How can an antibody cover exposed hydrophobic side chains while satisfying the lysines and glutamates around them? That is the problem posed by this site, which spans helices, strands and loops on a DUF5678 domain-containing protein from a Candidatus Pacearchaeota archaeon.

Target sequence: MSSQNLQLSNEISEFEEDSKWFYENVSLLRKKNFIGKFVAIKNKEVIASGVDFNMVVKEVESKGRNPAYIVIEYVYPEGTIILF

Starting antibody Fv: VH: QVQLVESGGGVVRPGRSLRLSCAASGFTFSTYAMNWVRQAPGKGLEWVAYIGHDGDDKYYRDSVKGRFTISRDDSKNTLYLQMNSLRTEDTAVYYCARESLGVSSSSDGSDEASVWGLGTTVTVSS VL: DIVMTQSPLSLSVTPGEPASISCRSSQSLLDSDGLNFLDWYLQKPGHSPQLLIYLGSNRASGVPDRFSGSGSGTEYTLKISRVEAEDVGVYYCMQDFQLPYTFGQGTKLEIK

Computed backbone of the complex, before any changes:
Amino acid sequence: MSSQNLQLSNEISEFEEDSKWFYENVSLLRKKNFIGKFVAIKNKEVIASGVDFNMVVKEVESKGRNPAYIVIEYVYPEGTIILF
Amino acid sequence: QVQLVESGGGVVRPGRSLRLSCAASGFTFSTYAMNWVRQAPGKGLEWVAYIGHDGDDKYYRDSVKGRFTISRDDSKNTLYLQMNSLRTEDTAVYYCARESLGVSSSSDGSDEASVWGLGTTVTVSS
Amino acid sequence: DIVMTQSPLSLSVTPGEPASISCRSSQSLLDSDGLNFLDWYLQKPGHSPQLLIYLGSNRASGVPDRFSGSGSGTEYTLKISRVEAEDVGVYYCMQDFQLPYTFGQGTKLEIK
Repeated sequence: MSSQNLQLSNEISEFEEDSKWFYENVSLLRKKNFIGKFVAIKNKEVIASGVDFNMVVKEVESKGRNPAYIVIEYVYPEGTIILF
Repeated sequence: QVQLVESGGGVVRPGRSLRLSCAASGFTFSTYAMNWVRQAPGKGLEWVAYIGHDGDDKYYRDSVKGRFTISRDDSKNTLYLQMNSLRTEDTAVYYCARESLGVSSSSDGSDEASVWGLGTTVTVSS
Repeated sequence: DIVMTQSPLSLSVTPGEPASISCRSSQSLLDSDGLNFLDWYLQKPGHSPQLLIYLGSNRASGVPDRFSGSGSGTEYTLKISRVEAEDVGVYYCMQDFQLPYTFGQGTKLEIK
């Protein structure tokens, strides 16, 4: 397996685990004053947050991370209806 | 490794001031709410103050409002407690504590639980 | 403020036997999502408090499975299935449902 393929496979798996962590913990994030903010999640930790998506992306980049592989989610108020 | 280290305690007379510091390492300090909790000699735990992760939300127990100020400097990974007009009833070990953000249901080797420092002792006596 | 009441305030237990500590809150700690904002801490002699149980029933990382938490709303219980010498210390319940956060009075556990 090439070095690039192994790294991509690991990053996808970590992304999926962090996405699961976000949805399992969104109620706690609301209680911890993240409502109305974007949160960047890596290794089951909030590594950046803020009201401006682009600023959160810049903070992720400043930590040496590629934002394409970082879970960045918006924390909606409880009871928000999201139509698909 | 997650670590919190308090400093700045000491022995002072009533009416004087102290500034406590809490140095944080091993985690993203800027995204965690932080607390000060104290314990008087031979007594239980007592929450003192809270500061939100963005630094705007500050809350205090009634007995310290107007005398104590919680603050944070995310560029230095440091939490502070400015304690003015100290009273003998403020005598305690002061702990800084990180709030948890959430947890996984499975073991993953990370600790999202509340983390406490070792404490710093403040003695206010006449 | 939410008042947290522990019982008993002191326990003396023979090693290998179970122990149970209760905690009652003056109002519900159950949020609209069904989470119980109740933690249990152990403070061993000469140490800072360490988290044992969070959200009523979840063991913190590294806590032995002989510790369990249960309860909901206003009534919570910490159980130790087989007490060991290392379990000596003071146990506190704490609510982080709303500020100001409050602790129970503590339960001192000793070995007979």

None of these binders has been made or assayed; structures and outcomes alike are computed. H: and L: mark the antibody's heavy and light chains, unprefixed residues belong to the target, and numbering is sequential along each chain. Each round mutates the reference, the best design so far.

Round 1. Would H:L101A with L:D33V be a step backward?

Result: Yes, predicted binding worsens greatly. In the reference, H:L101 in CDR-H3 rests against V46, and L:D33 in CDR-L1 hydrogen-bonds to S27. Alanine offers less hydrophobic surface, and valine's side chain cannot hydrogen-bond. Either could matter, but the variant cannot be placed reliably on the target.

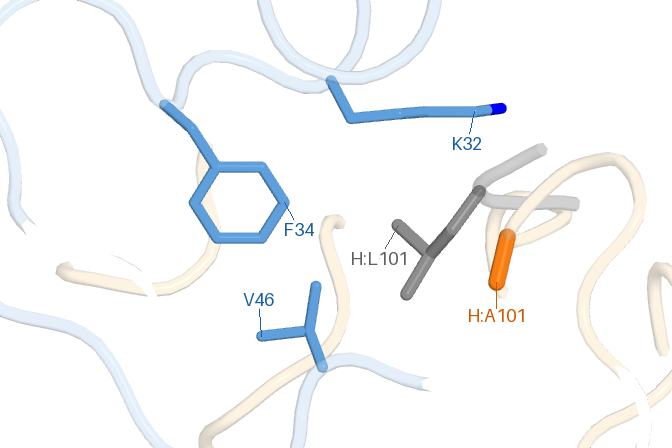
H:L101A near K32, F34 and V46, with the old side chain gray, the new one orange and target residues blue. Throughout, dashed lines are the polar contacts of just the one model drawn; the text goes by what most predictions agree on, which may be fewer bonds.

Round 2. What binding outcome is expected from H:F27L with L:L55Y?

Result: Likely impaired relative to the reference. H:F27 in CDR-H1 only grazes E45, while L:L55 in CDR-L2 meets the helical L28. Tyrosine may be too bulky for that leucine pairing, though the new geometry is uncertain and neither mutation is isolated.

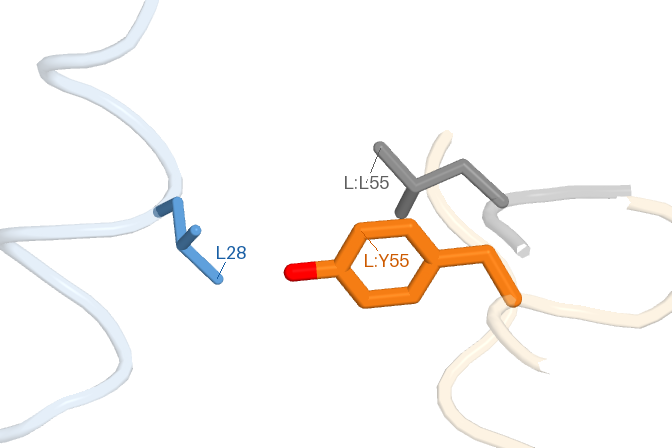
L:L55Y beside L28.

Round 3. Would you keep or drop H:T31L with H:D108W?

Result: Drop it; modelled binding suffers. H:T31 in CDR-H1 lies along V46, I47 and A48 and hydrogen-bonds to the V46 backbone, whereas H:D108 in CDR-H3 has no consistent partner. Losing the threonine hydroxyl is a plausible cost, but without a dependable pose, tryptophan's bulk remains a suspect too.

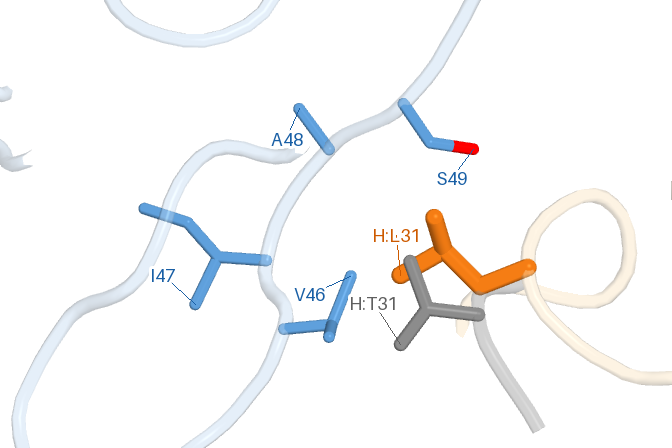
H:T31L beside V46, I47, A48 and S49.

Round 4. Imagine the reference carrying H:T28S and H:L101D. How would its affinity compare?

Result: Much lower predicted affinity. H:T28 in CDR-H1 hydrogen-bonds to E45 and touches I47; serine keeps its hydroxyl but lacks its methyl. Aspartate puts a charge where H:L101 meets the nonpolar V46. No trustworthy pose emerges, but this round and round 1 together suggest that the leucine matters.

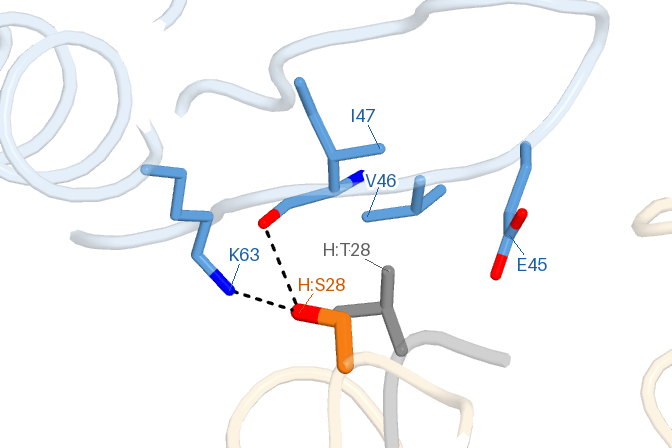
H:T28S near E45, V46, I47 and K63.

Round 5. Would you expect L:D33E to destabilise the complex?

Result: Yes, it is likely destabilised. L:D33 bonds to S27 while sitting near the like-charged E78. An extra methylene may spoil that fit without removing the repulsion, although the variant's placement is unresolved.

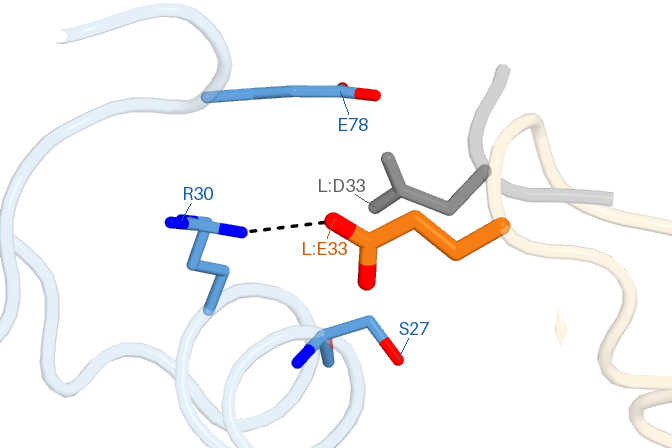
L:D33E near S27, R30 and E78.

Round 6. Does L:D33Q weaken or strengthen binding?

Result: It weakens predicted binding. Glutamine removes the charge near E78, yet yields no reliable pose. Since glutamate also fails, as does the pair containing valine, the space beside S27 seems to suit a short polar side chain.

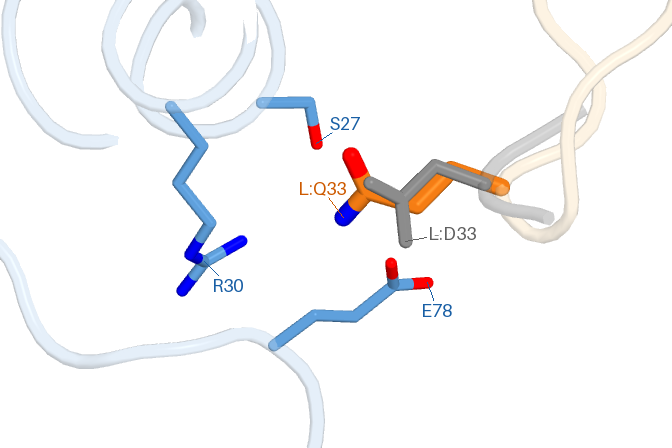
L:D33Q laid onto the earlier design's pose, near S27, R30 and E78.

Round 7. Would L:S32A with L:F37Y set this binder back?

Result: No, the prediction is more like standing still, and the reference stays. In CDR-L1, alanine gives up serine's hydrogen bond to E78, while tyrosine covers L28 and K31 as phenylalanine does. Both changes appear tolerated, unless their effects cancel.

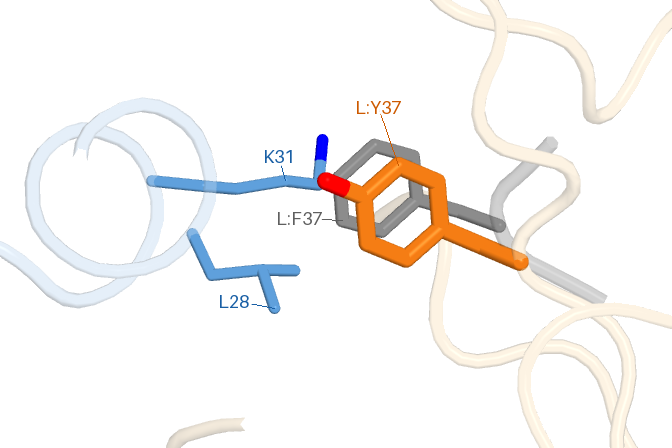
L:F37Y beside L28 and K31.

Round 8. What is the expected effect of L:F97E on binding?

Result: Likely improved, making this the reference. The CDR-L3 position loses its backbone hydrogen bond to K31, and glutamate finds no lasting partner. However, L:D31 gains a salt bridge with K31. Added negative charge may suit this lysine-rich patch, though the benefit looks indirect.

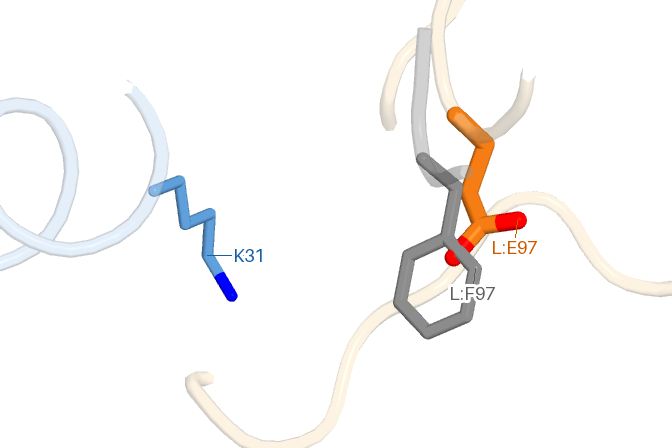
L:F97E near K31.

Round 9. Would you keep or drop H:V103T?

Result: Either way; computed binding hardly shifts, and the reference stays. Valine's backbone hydrogen bond from CDR-H3 to N25 gives way to faint contact with W21 and N25. Elsewhere, L:D96 gains a salt bridge with K32, perhaps compensating.

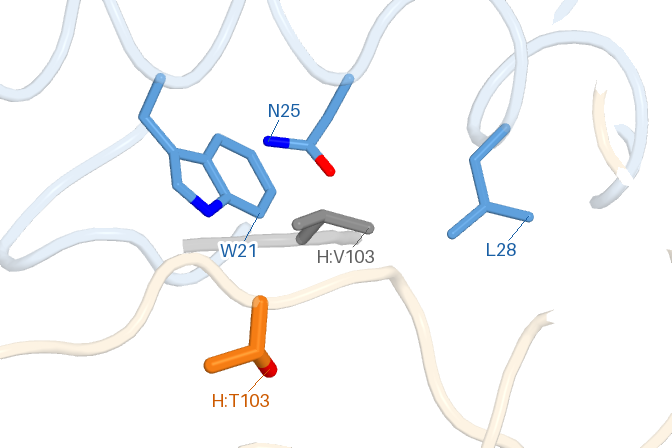
H:V103T near W21, N25 and L28.

Round 10. Suppose H:A33N accompanies H:V103T. How would affinity compare?

Result: Higher predicted affinity, and both mutations carry forward. In CDR-H1, asparagine reaches the K32 backbone with a hydrogen bond that alanine's side chain cannot make, while H:T103 retains the backbone bond to N25. L:D96 pairs with K32 and the L:E97 backbone bonds to K31, though L:D31 leaves K31 and L:L35 leaves L28. Because H:V103T alone is neutral, asparagine probably drives the gain, possibly with threonine's help.

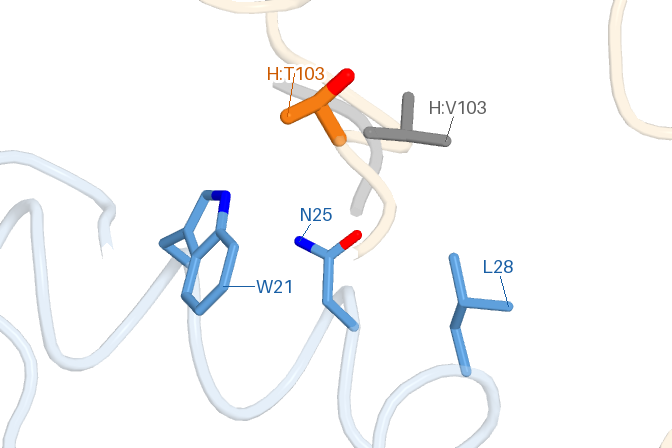
H:V103T with W21, N25 and L28.

Round 11. Would you expect H:H53F with H:G102H to destabilise the complex?

Result: Yes, the predicted loss is large. H:H53 in CDR-H2 hydrogen-bonds to the N33 backbone and leans on F34 and K37; phenylalanine's ring cannot supply that bond. H:G102 in CDR-H3 skims W21, N25 and L28, where histidine may not fit. With no convincing pose, both explanations remain open.

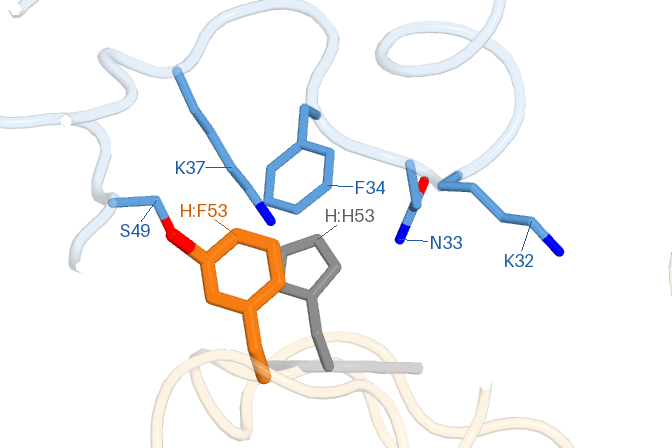
H:H53F among K32, N33, F34, K37 and S49.

Round 12. Does H:T28Y with H:H53W weaken or strengthen binding?

Result: Neither; predicted binding is steady, and the reference stays. Tyrosine trades threonine's E45 hydrogen bonds for packing that extends to K63. Tryptophan, which has a ring NH like histidine, preserves the N33 backbone bond and reaches S49. H:Y32 gains a bond to E45, but H:D54 loses its K37 salt bridge and H:D57 its N33 bond, so the exchanges seem to balance.

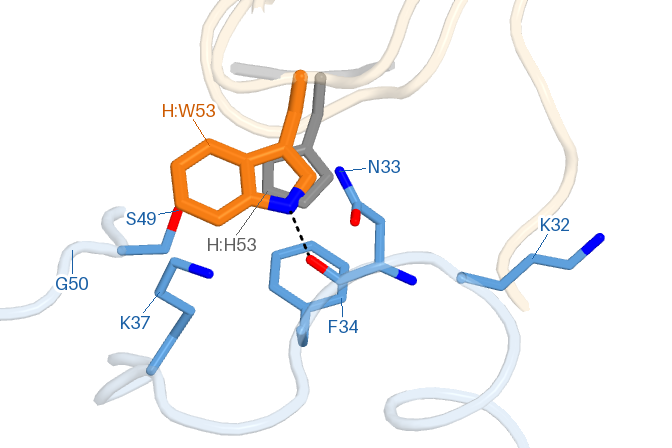
H:H53W among K32, N33, F34, K37, S49 and G50.

Round 13. Would H:S100T with H:E112F be a step backward?

Result: No, a predicted step forward, and both join the reference. Before and after, the first position only brushes K32 and the second has no persistent contact. Yet H:L101 now reaches L29 and the H:T103 backbone bonds to W21, while H:T31 releases I47 and H:Y32 releases E45. The pair may reshape CDR-H3, where both sit, but neither earns separate credit.

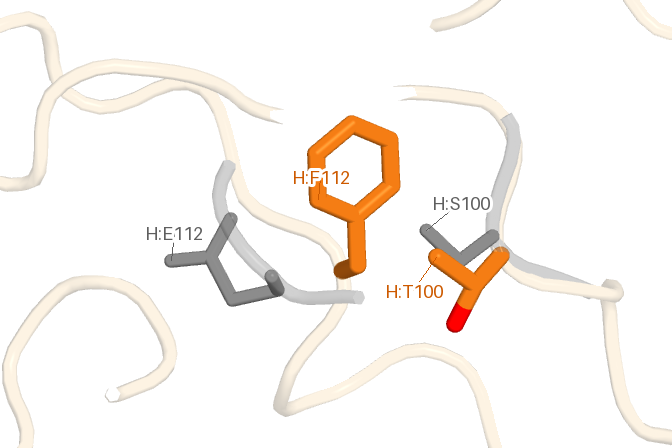
H:S100T and H:E112F, with no target residue close enough to draw.

Round 14. What binding outcome is expected from L:F37I?

Result: Likely impaired relative to the reference. Phenylalanine spans L28 and K31, whereas isoleucine touches only K31. Since tyrosine preserves both contacts in round 7, an aromatic ring's reach appears useful here.

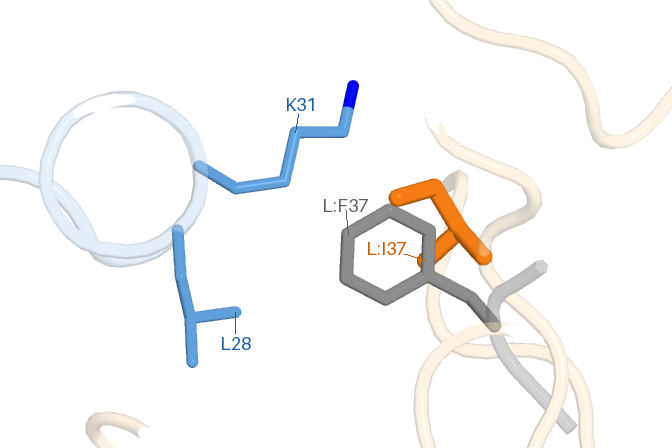
L:F37I beside L28 and K31.

Round 15. Would you keep or drop H:A113G?

Result: Keep it as the reference; modelled binding improves. Neither residue at this CDR-H3 position steadily touches the target, so contacts do not explain the gain. Glycine may allow a more favorable loop shape.

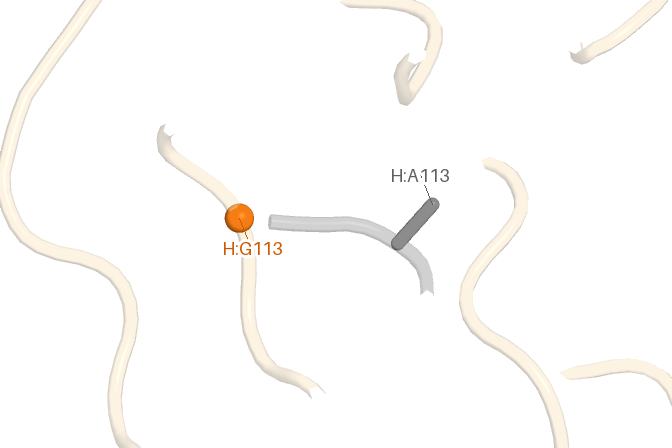
H:A113G with the old binder laid onto the new pose and no target residue close enough to draw.

Round 16. Imagine adding H:T28L and H:G102W. How would affinity compare?

Result: Far lower predicted affinity. Leucine touches E45 and I47 but forfeits threonine's hydrogen bonds. Tryptophan presses against W21 and V46, while H:L101 loses L29 and V46. New contacts from H:E99 and H:T100 to K32 apparently cannot compensate. The large ring may displace its neighbor, although either mutation could contribute.

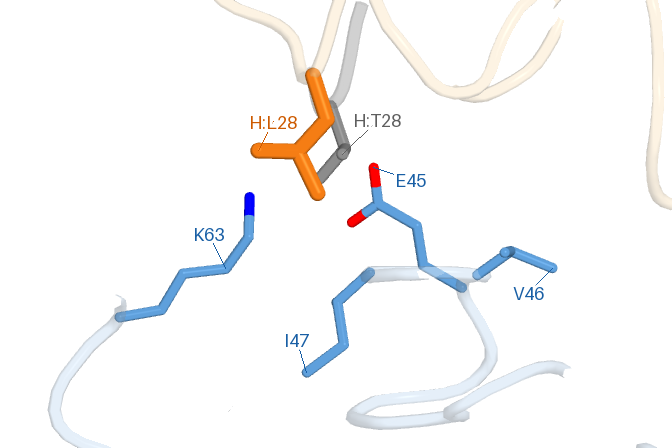
H:T28L near E45, V46, I47 and K63.

Round 17. Would you expect H:S30Q with H:T103L to destabilise the complex?

Result: Yes, it is likely destabilised. Glutamine in CDR-H1 turns a marginal E59 contact into a hydrogen bond. Leucine rests on N25 and keeps that backbone bond, but the one to W21 disappears, as does the bond from H:S105 to E24. These CDR-H3 losses may outweigh the gain.

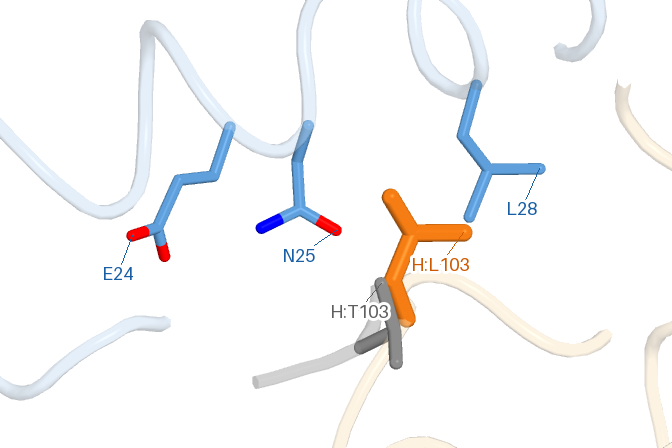
H:T103L near E24, N25 and L28.

The best design comes from round 15 and carries H:A33N, H:S100T, H:V103T, H:E112F, H:A113G and L:F97E. Its predicted binding is far better than the starting antibody's, and its interface is modelled with confidence.

Final sequence: VH: QVQLVESGGGVVRPGRSLRLSCAASGFTFSTYNMNWVRQAPGKGLEWVAYIGHDGDDKYYRDSVKGRFTISRDDSKNTLYLQMNSLRTEDTAVYYCARETLGTSSSSDGSDFGSVWGLGTTVTVSS VL: DIVMTQSPLSLSVTPGEPASISCRSSQSLLDSDGLNFLDWYLQKPGHSPQLLIYLGSNRASGVPDRFSGSGSGTEYTLKISRVEAEDVGVYYCMQDEQLPYTFGQGTKLEIK

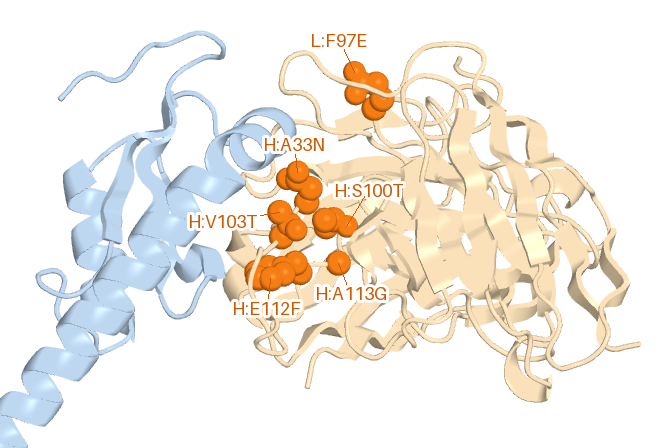
The whole final complex, with the target pale blue, the binder pale orange and side chains that differ from the start as orange spheres.

The predictions favor a hydrophobic center: leucine at H:101 against L29, F34 and V46, with leucine at L:55 and an aromatic ring at L:37 over L28. In the final model, H:F112 also lies against W21 and K44.

Around that center, they favor hydrogen-bonding side chains, with H:T28 meeting E45 and H:T31, H:N33 and H:H53 engaging the target's backbone. H:T103 holds W21 and N25 through its own backbone. Acids answer the lysines: H:D54 pairs with K37, H:E99 and L:D96 with K32, H:D108 with K44, and L:E97 with K31. The short aspartate at L:33 sits against S27 and ultimately pairs with R30.

The predictions argue against lengthening L:D33 or removing the ring at L:37. On the less direct evidence of paired mutations, they also discourage shrinking or charging H:L101 and replacing H:G102 with a bulky residue.